Q: What is the target?

A: A CsbD family protein from Pseudomonadota, or possibly one domain of it.

Q: Here is the target sequence: MNADELKGKWQQLVGKLREQWSKLTDDDWQQVKGNKDQLVGKIKERYGVEKEEVEKQLRDFFNKNKDDHQ

The binder is a 116-residue nanobody that starts as: EVQLVESGGGLVQPGRSLTLSCAASGFNIDLAFMGWYRQAPGKQRELVAAIYDENTIYADSVKGRFTISRDNAKNSIYLQMNSLRPEDTALYYCAALILDDDDQYWGQGTQVTVSS

Computed backbone of the complex, before any changes:
Amino acid sequence: MNADELKGKWQQLVGKLREQWSKLTDDDWQQVKGNKDQLVGKIKERYGVEKEEVEKQLRDFFNKNKDDHQ
Amino acid sequence: EVQLVESGGGLVQPGRSLTLSCAASGFNIDLAFMGWYRQAPGKQRELVAAIYDENTIYADSVKGRFTISRDNAKNSIYLQMNSLRPEDTALYYCAALILDDDDQYWGQGTQVTVSS
């Protein structure tokens, strides 16, 4: 599997992530830059959900989607 | 500034082991797609192993011999390479795909040479 194929699969995962937390703006996503604490903060801000629940939802998302990259 | 710095390459005999390290700066690796790629002379760059969150991917040619791992506290990934073969000789690159960034970032590479 080459880098272009994996970049495509990564872009599909990012698309699913954006769909699940669609209240985040493009600027929000750019500010996050892979920083989990920033993503948690943006989701908490936009959805009004406590940090611990956001962290649980993120774990659930990545667990649900792990098979899509094999 | 996003930077990836590989280390741990060298010359080793077949059957031996090496551990590669990649230290990342300018972003947190927690939610990044982090990977090791390799390129031998005259060949295309190919994926060796990747990790995102708790999920790992391995090329068929390295399954059972190589293990990718991540240390979020050190913002680093590692590649444990066991049972090395001459065919594993290549320049090994650390690479990152960061959430909502269209670019893929690459390190400078670290050379692994497996020879008698």
């Amino acid at each position: 599997m080459n880098a272009d194929e994996l970049k495509g699969k990564w872009q599909q995962l990012v698309g699913k992530l954006r769909e699940q937390w669609s209240k985040l703006t493009d600027d929000d996503w750019q500010q996050v830059k892979g920083n989990k604490d920033q993503l948690v903060g943006k989701i908490k801000e936009r959805y009004g959900v406590e940090k611990e629940e956001v962290e649980k939802q993120l774990r659930d998302f990545f667990n649900k989607n792990k098979d899509d990259h094999q | 500034e996003v930077q990836l710095v590989e280390s741990g390459g060298g010359l080793v005999q077949p059957g031996r082991s090496l551990t590669l390290s990649c230290a990342a700066s300018g972003f947190n690796i927690d939610l990044a797609f982090m990977g090791w790629y390799r390129q031998a002379p005259g060949k295309q760059r190919e994926l060796v192993a990747a990790i995102y969150d708790e999920n790992t991917i391995y090329a068929d040619s390295v399954k059972g011999r190589f293990t990718i791992s991540r240390d979020n506290a050190k913002n680093s990934i590692y590649l444990q390479m066991n049972s090395l073969r001459p065919e594993d000789t290549a320049l090994y690159y650390c690479a990152a795909l960061i959430l909502d960034d269209d670019d893929q970032y690459w390190g400078q590479g670290t050379q692994v040479t497996v020879s008698s």

Where does it sit?

A: On a mostly helical site, where target L6, W10, L13, V14, L17, W29, L39 and F62 offer nonpolar surface among basic residues such as K7, K33 and K36. Numbering is sequential along each chain, with no antibody scheme. All structures and binding effects here are computed, not measured, and reflect how a model judges the predicted interface.

Q: Binder F33, in CDR1, rests against target L6 and W10. Does F33->Y tighten or loosen the modelled complex?

A: Neither; it is about unchanged. Tyrosine keeps both contacts, suggesting room for a hydroxyl. The starting design remains the parent, the best design so far, which only a better variant replaces.

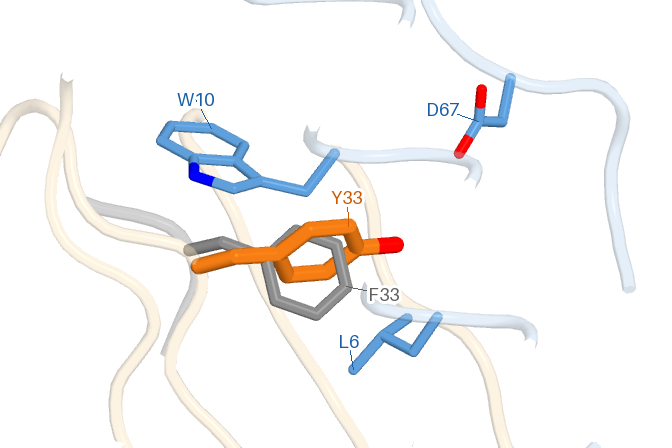
F33->Y beside target L6, W10 and D67, with the old side chain gray, the new one orange and target residues blue. Dashes in these pictures mark polar contacts in a single prediction; the description keeps to bonds found in a majority of the models.

Q: Binder N28, in CDR1, touches target N35. Rate N28->S: helps, hurts, or neutral?

A: Neutral, as predicted. Serine still meets N35 and adds a backbone hydrogen bond with target K33, so the side-chain amide seems dispensable.

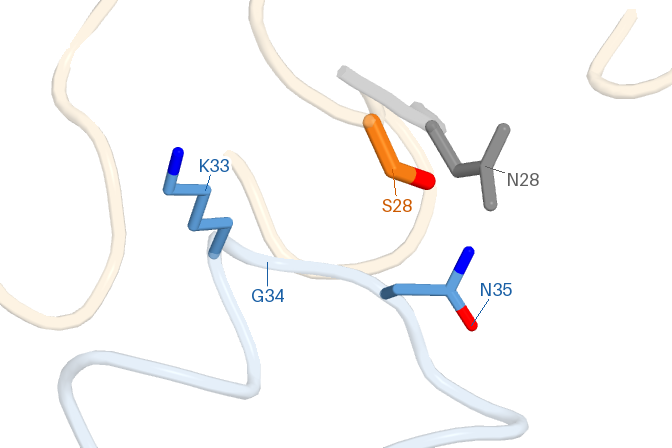
N28->S with target K33, G34 and N35.

Q: Binder L31, in CDR1, nestles among target G34, K36, L39 and F62. If built, would L31->N beat the parent?

A: Probably not; it is predicted to fall far short. The model cannot place this variant reliably. A polar amide probably suits the nonpolar patch around target L39 and F62 poorly.

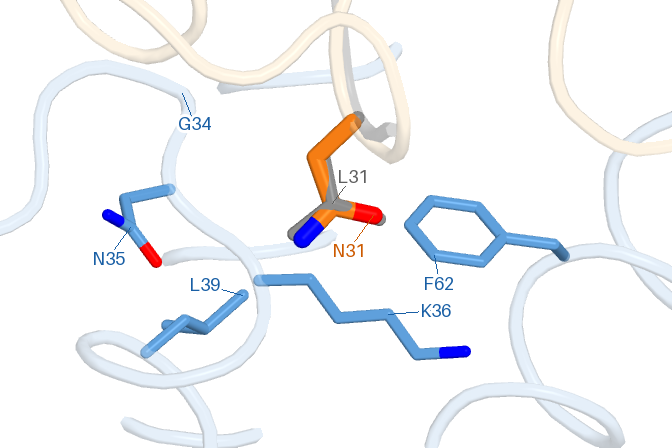
L31->N with target G34, N35, K36, L39 and F62.

Q: Binder D30, in CDR1, lies against target K36. Does D30->E tighten or loosen the complex?

A: Neither, in the model. Glutamate keeps that contact and the negative charge, which may matter more than length.

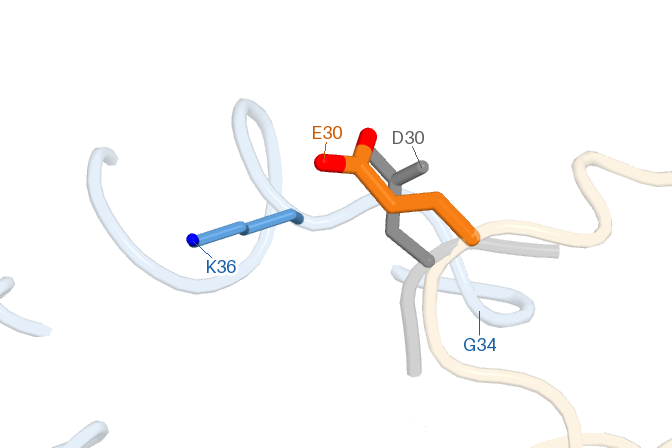
D30->E with target G34 and K36.

Q: Binder D102, in CDR3, hydrogen-bonds through its backbone to target K7. How does D102->S rate?

A: Neutral in the prediction. The bond survives, presumably because it needs no particular side chain.

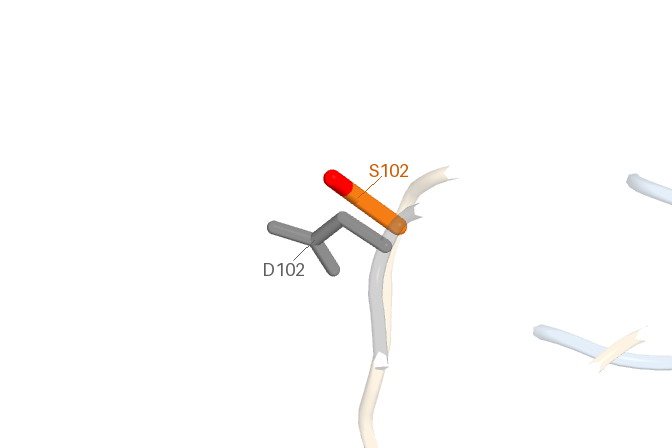
D102->S, with no target residue near enough to draw.

Q: Would D102->Q, at that same backbone contact, outdo the parent?

A: Probably not; they are predicted to be even. Glutamine bonds to target Q30 instead of K7, and the pose shifts, rearranging CDR1's contacts. The gains and losses may cancel.

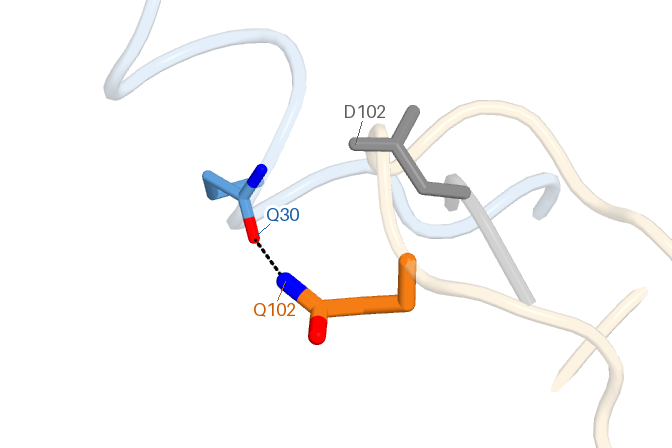
D102->Q with target Q30.

Q: Binder D100, in CDR3, forms a salt bridge with target R18 and leans on target W29. Does D100->G tighten or loosen the complex?

A: It tightens the modelled complex and becomes the parent. Glycine only grazes target W29 and Q30, and the salt bridge is gone, so the contacts do not explain the gain. Perhaps glycine lets the loop settle with less strain.

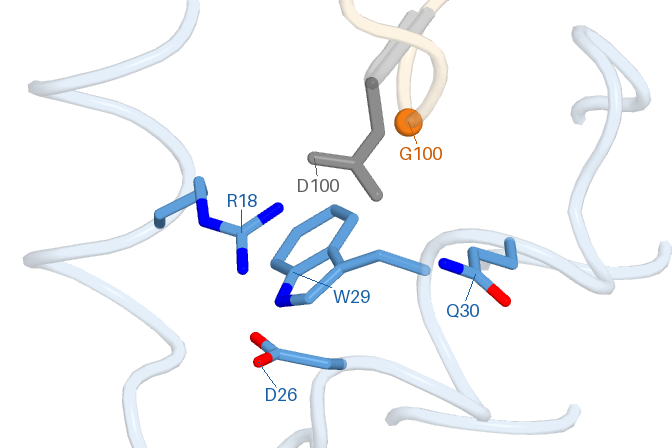
D100->G with target R18, D26, W29 and Q30.

Q: Binder E54, in CDR2, has no consistent target contact in this parent. Does E54->L help, hurt, or neither?

A: It is computed to be neutral. Leucine finds no steady partner either, which probably explains why.

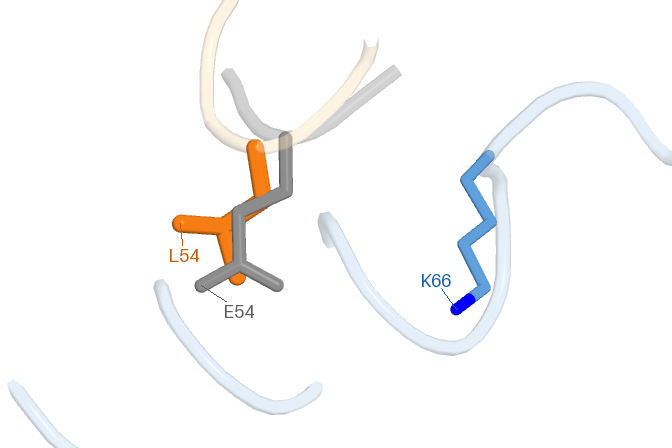
E54->L with target K66.

Q: Binder L97, in CDR3, sits against target K7 and W10. Would L97->V bind better than the parent?

A: Probably not; the model has them level. Valine reaches both residues, so a smaller nonpolar side chain appears sufficient.

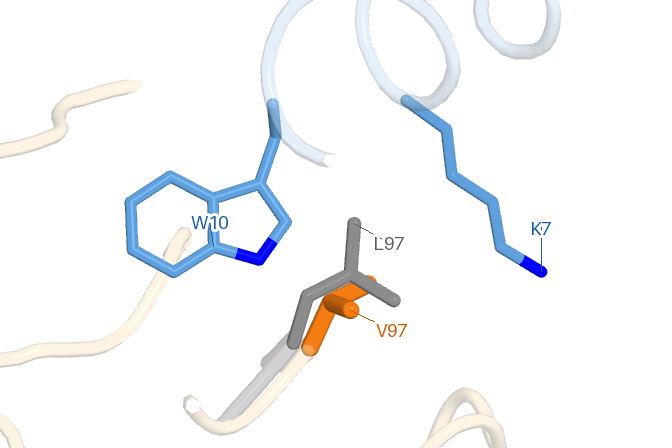
L97->V with target K7 and W10.

Q: Binder F27, in CDR1, just brushes target K33. Does F27->Q tighten or loosen the complex?

A: It loosens the predicted complex. Glutamine makes fuller contact with K33, but binder N28 loses its backbone bond to that lysine, and binder I98 loses touch with it. The phenyl ring may help shape the loop.

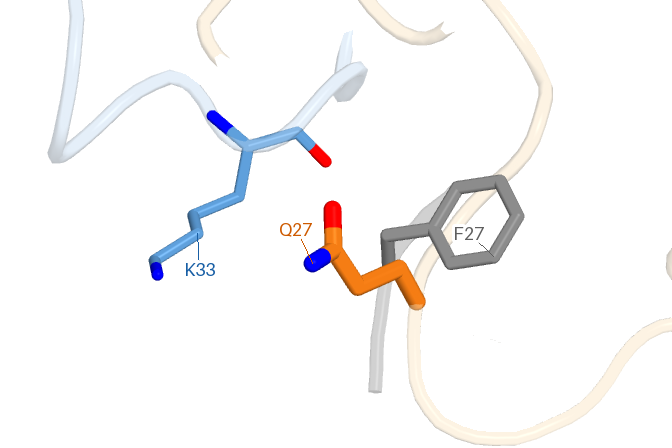
F27->Q with target K33.

Q: Binder I57, in CDR2, contacts target L6 in this parent. Rate I57->D.

A: It helps in the model, making D100->G + I57->D the parent. Aspartate touches target M1, N2 and L6 and hydrogen-bonds to the backbone of N2. The pose shifts, and binder framework Y37 gains a hydrogen bond to target K7. A short hydrogen-bond acceptor plausibly suits the exposed backbone at the target's N-terminus.

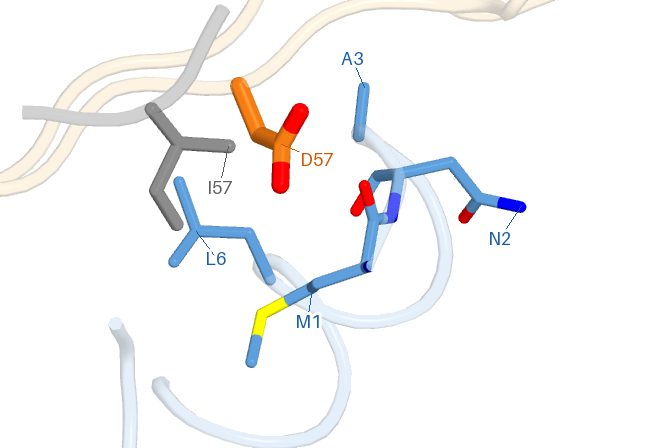
I57->D with target M1, N2, A3 and L6.

Q: Binder F27 now rests against target K33. Would F27->Y beat this parent?

A: Probably not; its predicted binding is far worse. Tyrosine only skims K33, and binder K63 loses its bond to target M1, although binder L99 gains one to target G34. As with glutamine, a polar group here may disturb the loop.

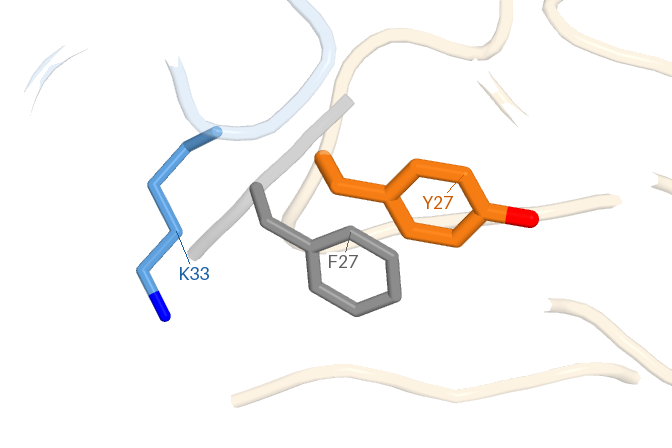
F27->Y with target K33.

Q: Binder L97 still meets target K7 and W10. Does L97->T tighten or loosen the complex?

A: It loosens the modelled complex. Threonine scarcely reaches W10 and loses K7, as do binder L47 and Q104. Since the similarly sized valine is tolerated in an earlier parent, polarity is the likelier problem.

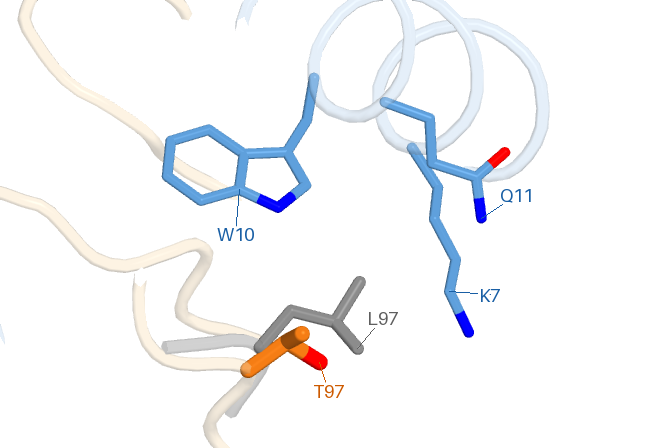
L97->T with target K7, W10 and Q11.

Q: Binder Y52, in CDR2, lies across target L6, W10 and L13. How does Y52->N rate?

A: It hurts predicted binding. Asparagine makes only glancing contact with W10 and L13, and CDR1's backbone bonds rearrange. It is probably too small and polar to cover this hydrophobic helix face.

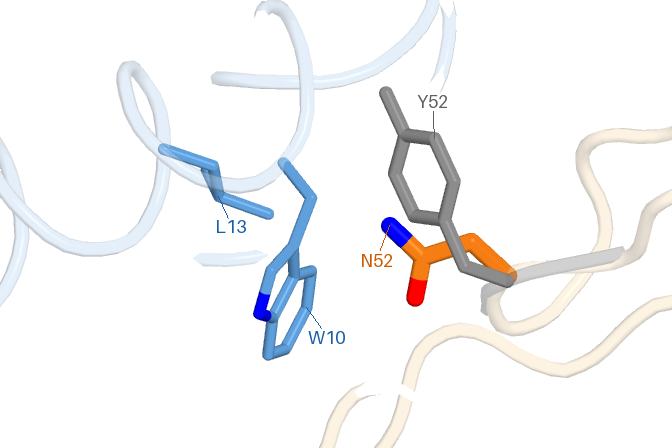
Y52->N with target W10 and L13, the old binder overlaid on the new pose.

Q: Binder F33 now touches target L6, K7 and W10. If built, would F33->T outperform the parent?

A: Probably not; they are expected to be even. Threonine retains L6 and W10 but loses K7. Binder L47 and A50 pick up target L6, perhaps compensating for the missing ring.

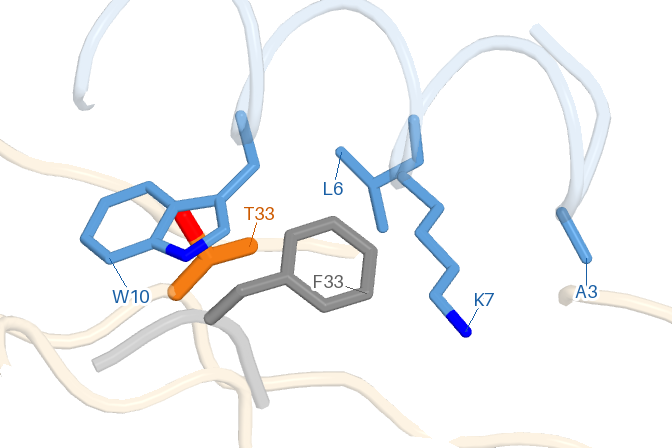
F33->T with target A3, L6, K7 and W10.

Q: Binder A59, in CDR2, has only faint contact with target A3. Does A59->G tighten or loosen the complex?

A: It loosens the computed complex greatly. Glycine has no steady target contact, the pose shifts, and binder F33 and Y37 lose target K7. Added flexibility may unsettle the segment carrying binder D57.

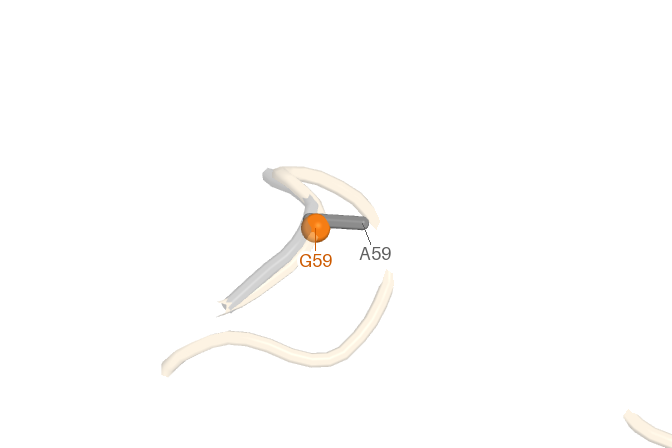
A59->G, the old binder overlaid on the new pose, with no target residue near enough to draw.

Q: Binder D30 now only grazes target G34 and K36. Rate D30->Q.

A: It hurts greatly in the prediction. Glutamine still brushes K36, but binder F33, Y37 and L47 all lose target K7. Glutamate is tolerated in the starting design, so negative charge near K36 may matter, though such light contact hardly explains so large a drop.

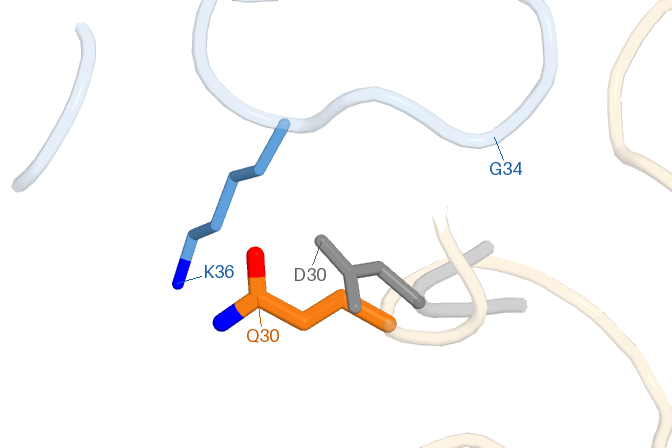
D30->Q with target G34 and K36.

Q: Which design is best overall?

A: D100->G + I57->D, which is predicted to be far better than the start, with moderate confidence in its interface.

Its sequence is: EVQLVESGGGLVQPGRSLTLSCAASGFNIDLAFMGWYRQAPGKQRELVAAIYDENTDYADSVKGRFTISRDNAKNSIYLQMNSLRPEDTALYYCAALILGDDDQYWGQGTQVTVSS

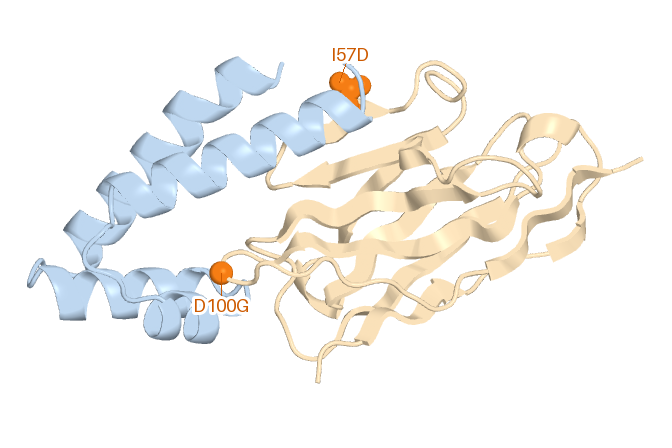
The final complex, target pale blue and binder pale orange, with orange spheres marking D100->G + I57->D.

Q: What does this target want from a binder?

A: The predictions favor nonpolar cover for its helices: leucine at binder 31 against target L39 and F62, a large ring at binder 52 over target L6, W10 and L13, and leucine or valine at binder 97 beside target W10. Binder L99 also covers target W10, V14, L17 and W29, though no variant tests it.

Around that core, they favor a binder with aspartate at 57 for the target's N-terminus and glycine at 100, while keeping F27, A59 and an acidic residue at 30. Binder positions 28, 33, 54 and 102 tolerate the substitutions tried. The predictions argue against polar replacements at 27, 31 and 97, a small polar residue at 52, glycine at 59 and glutamine at 30. A residue with little target contact is not necessarily safe to change.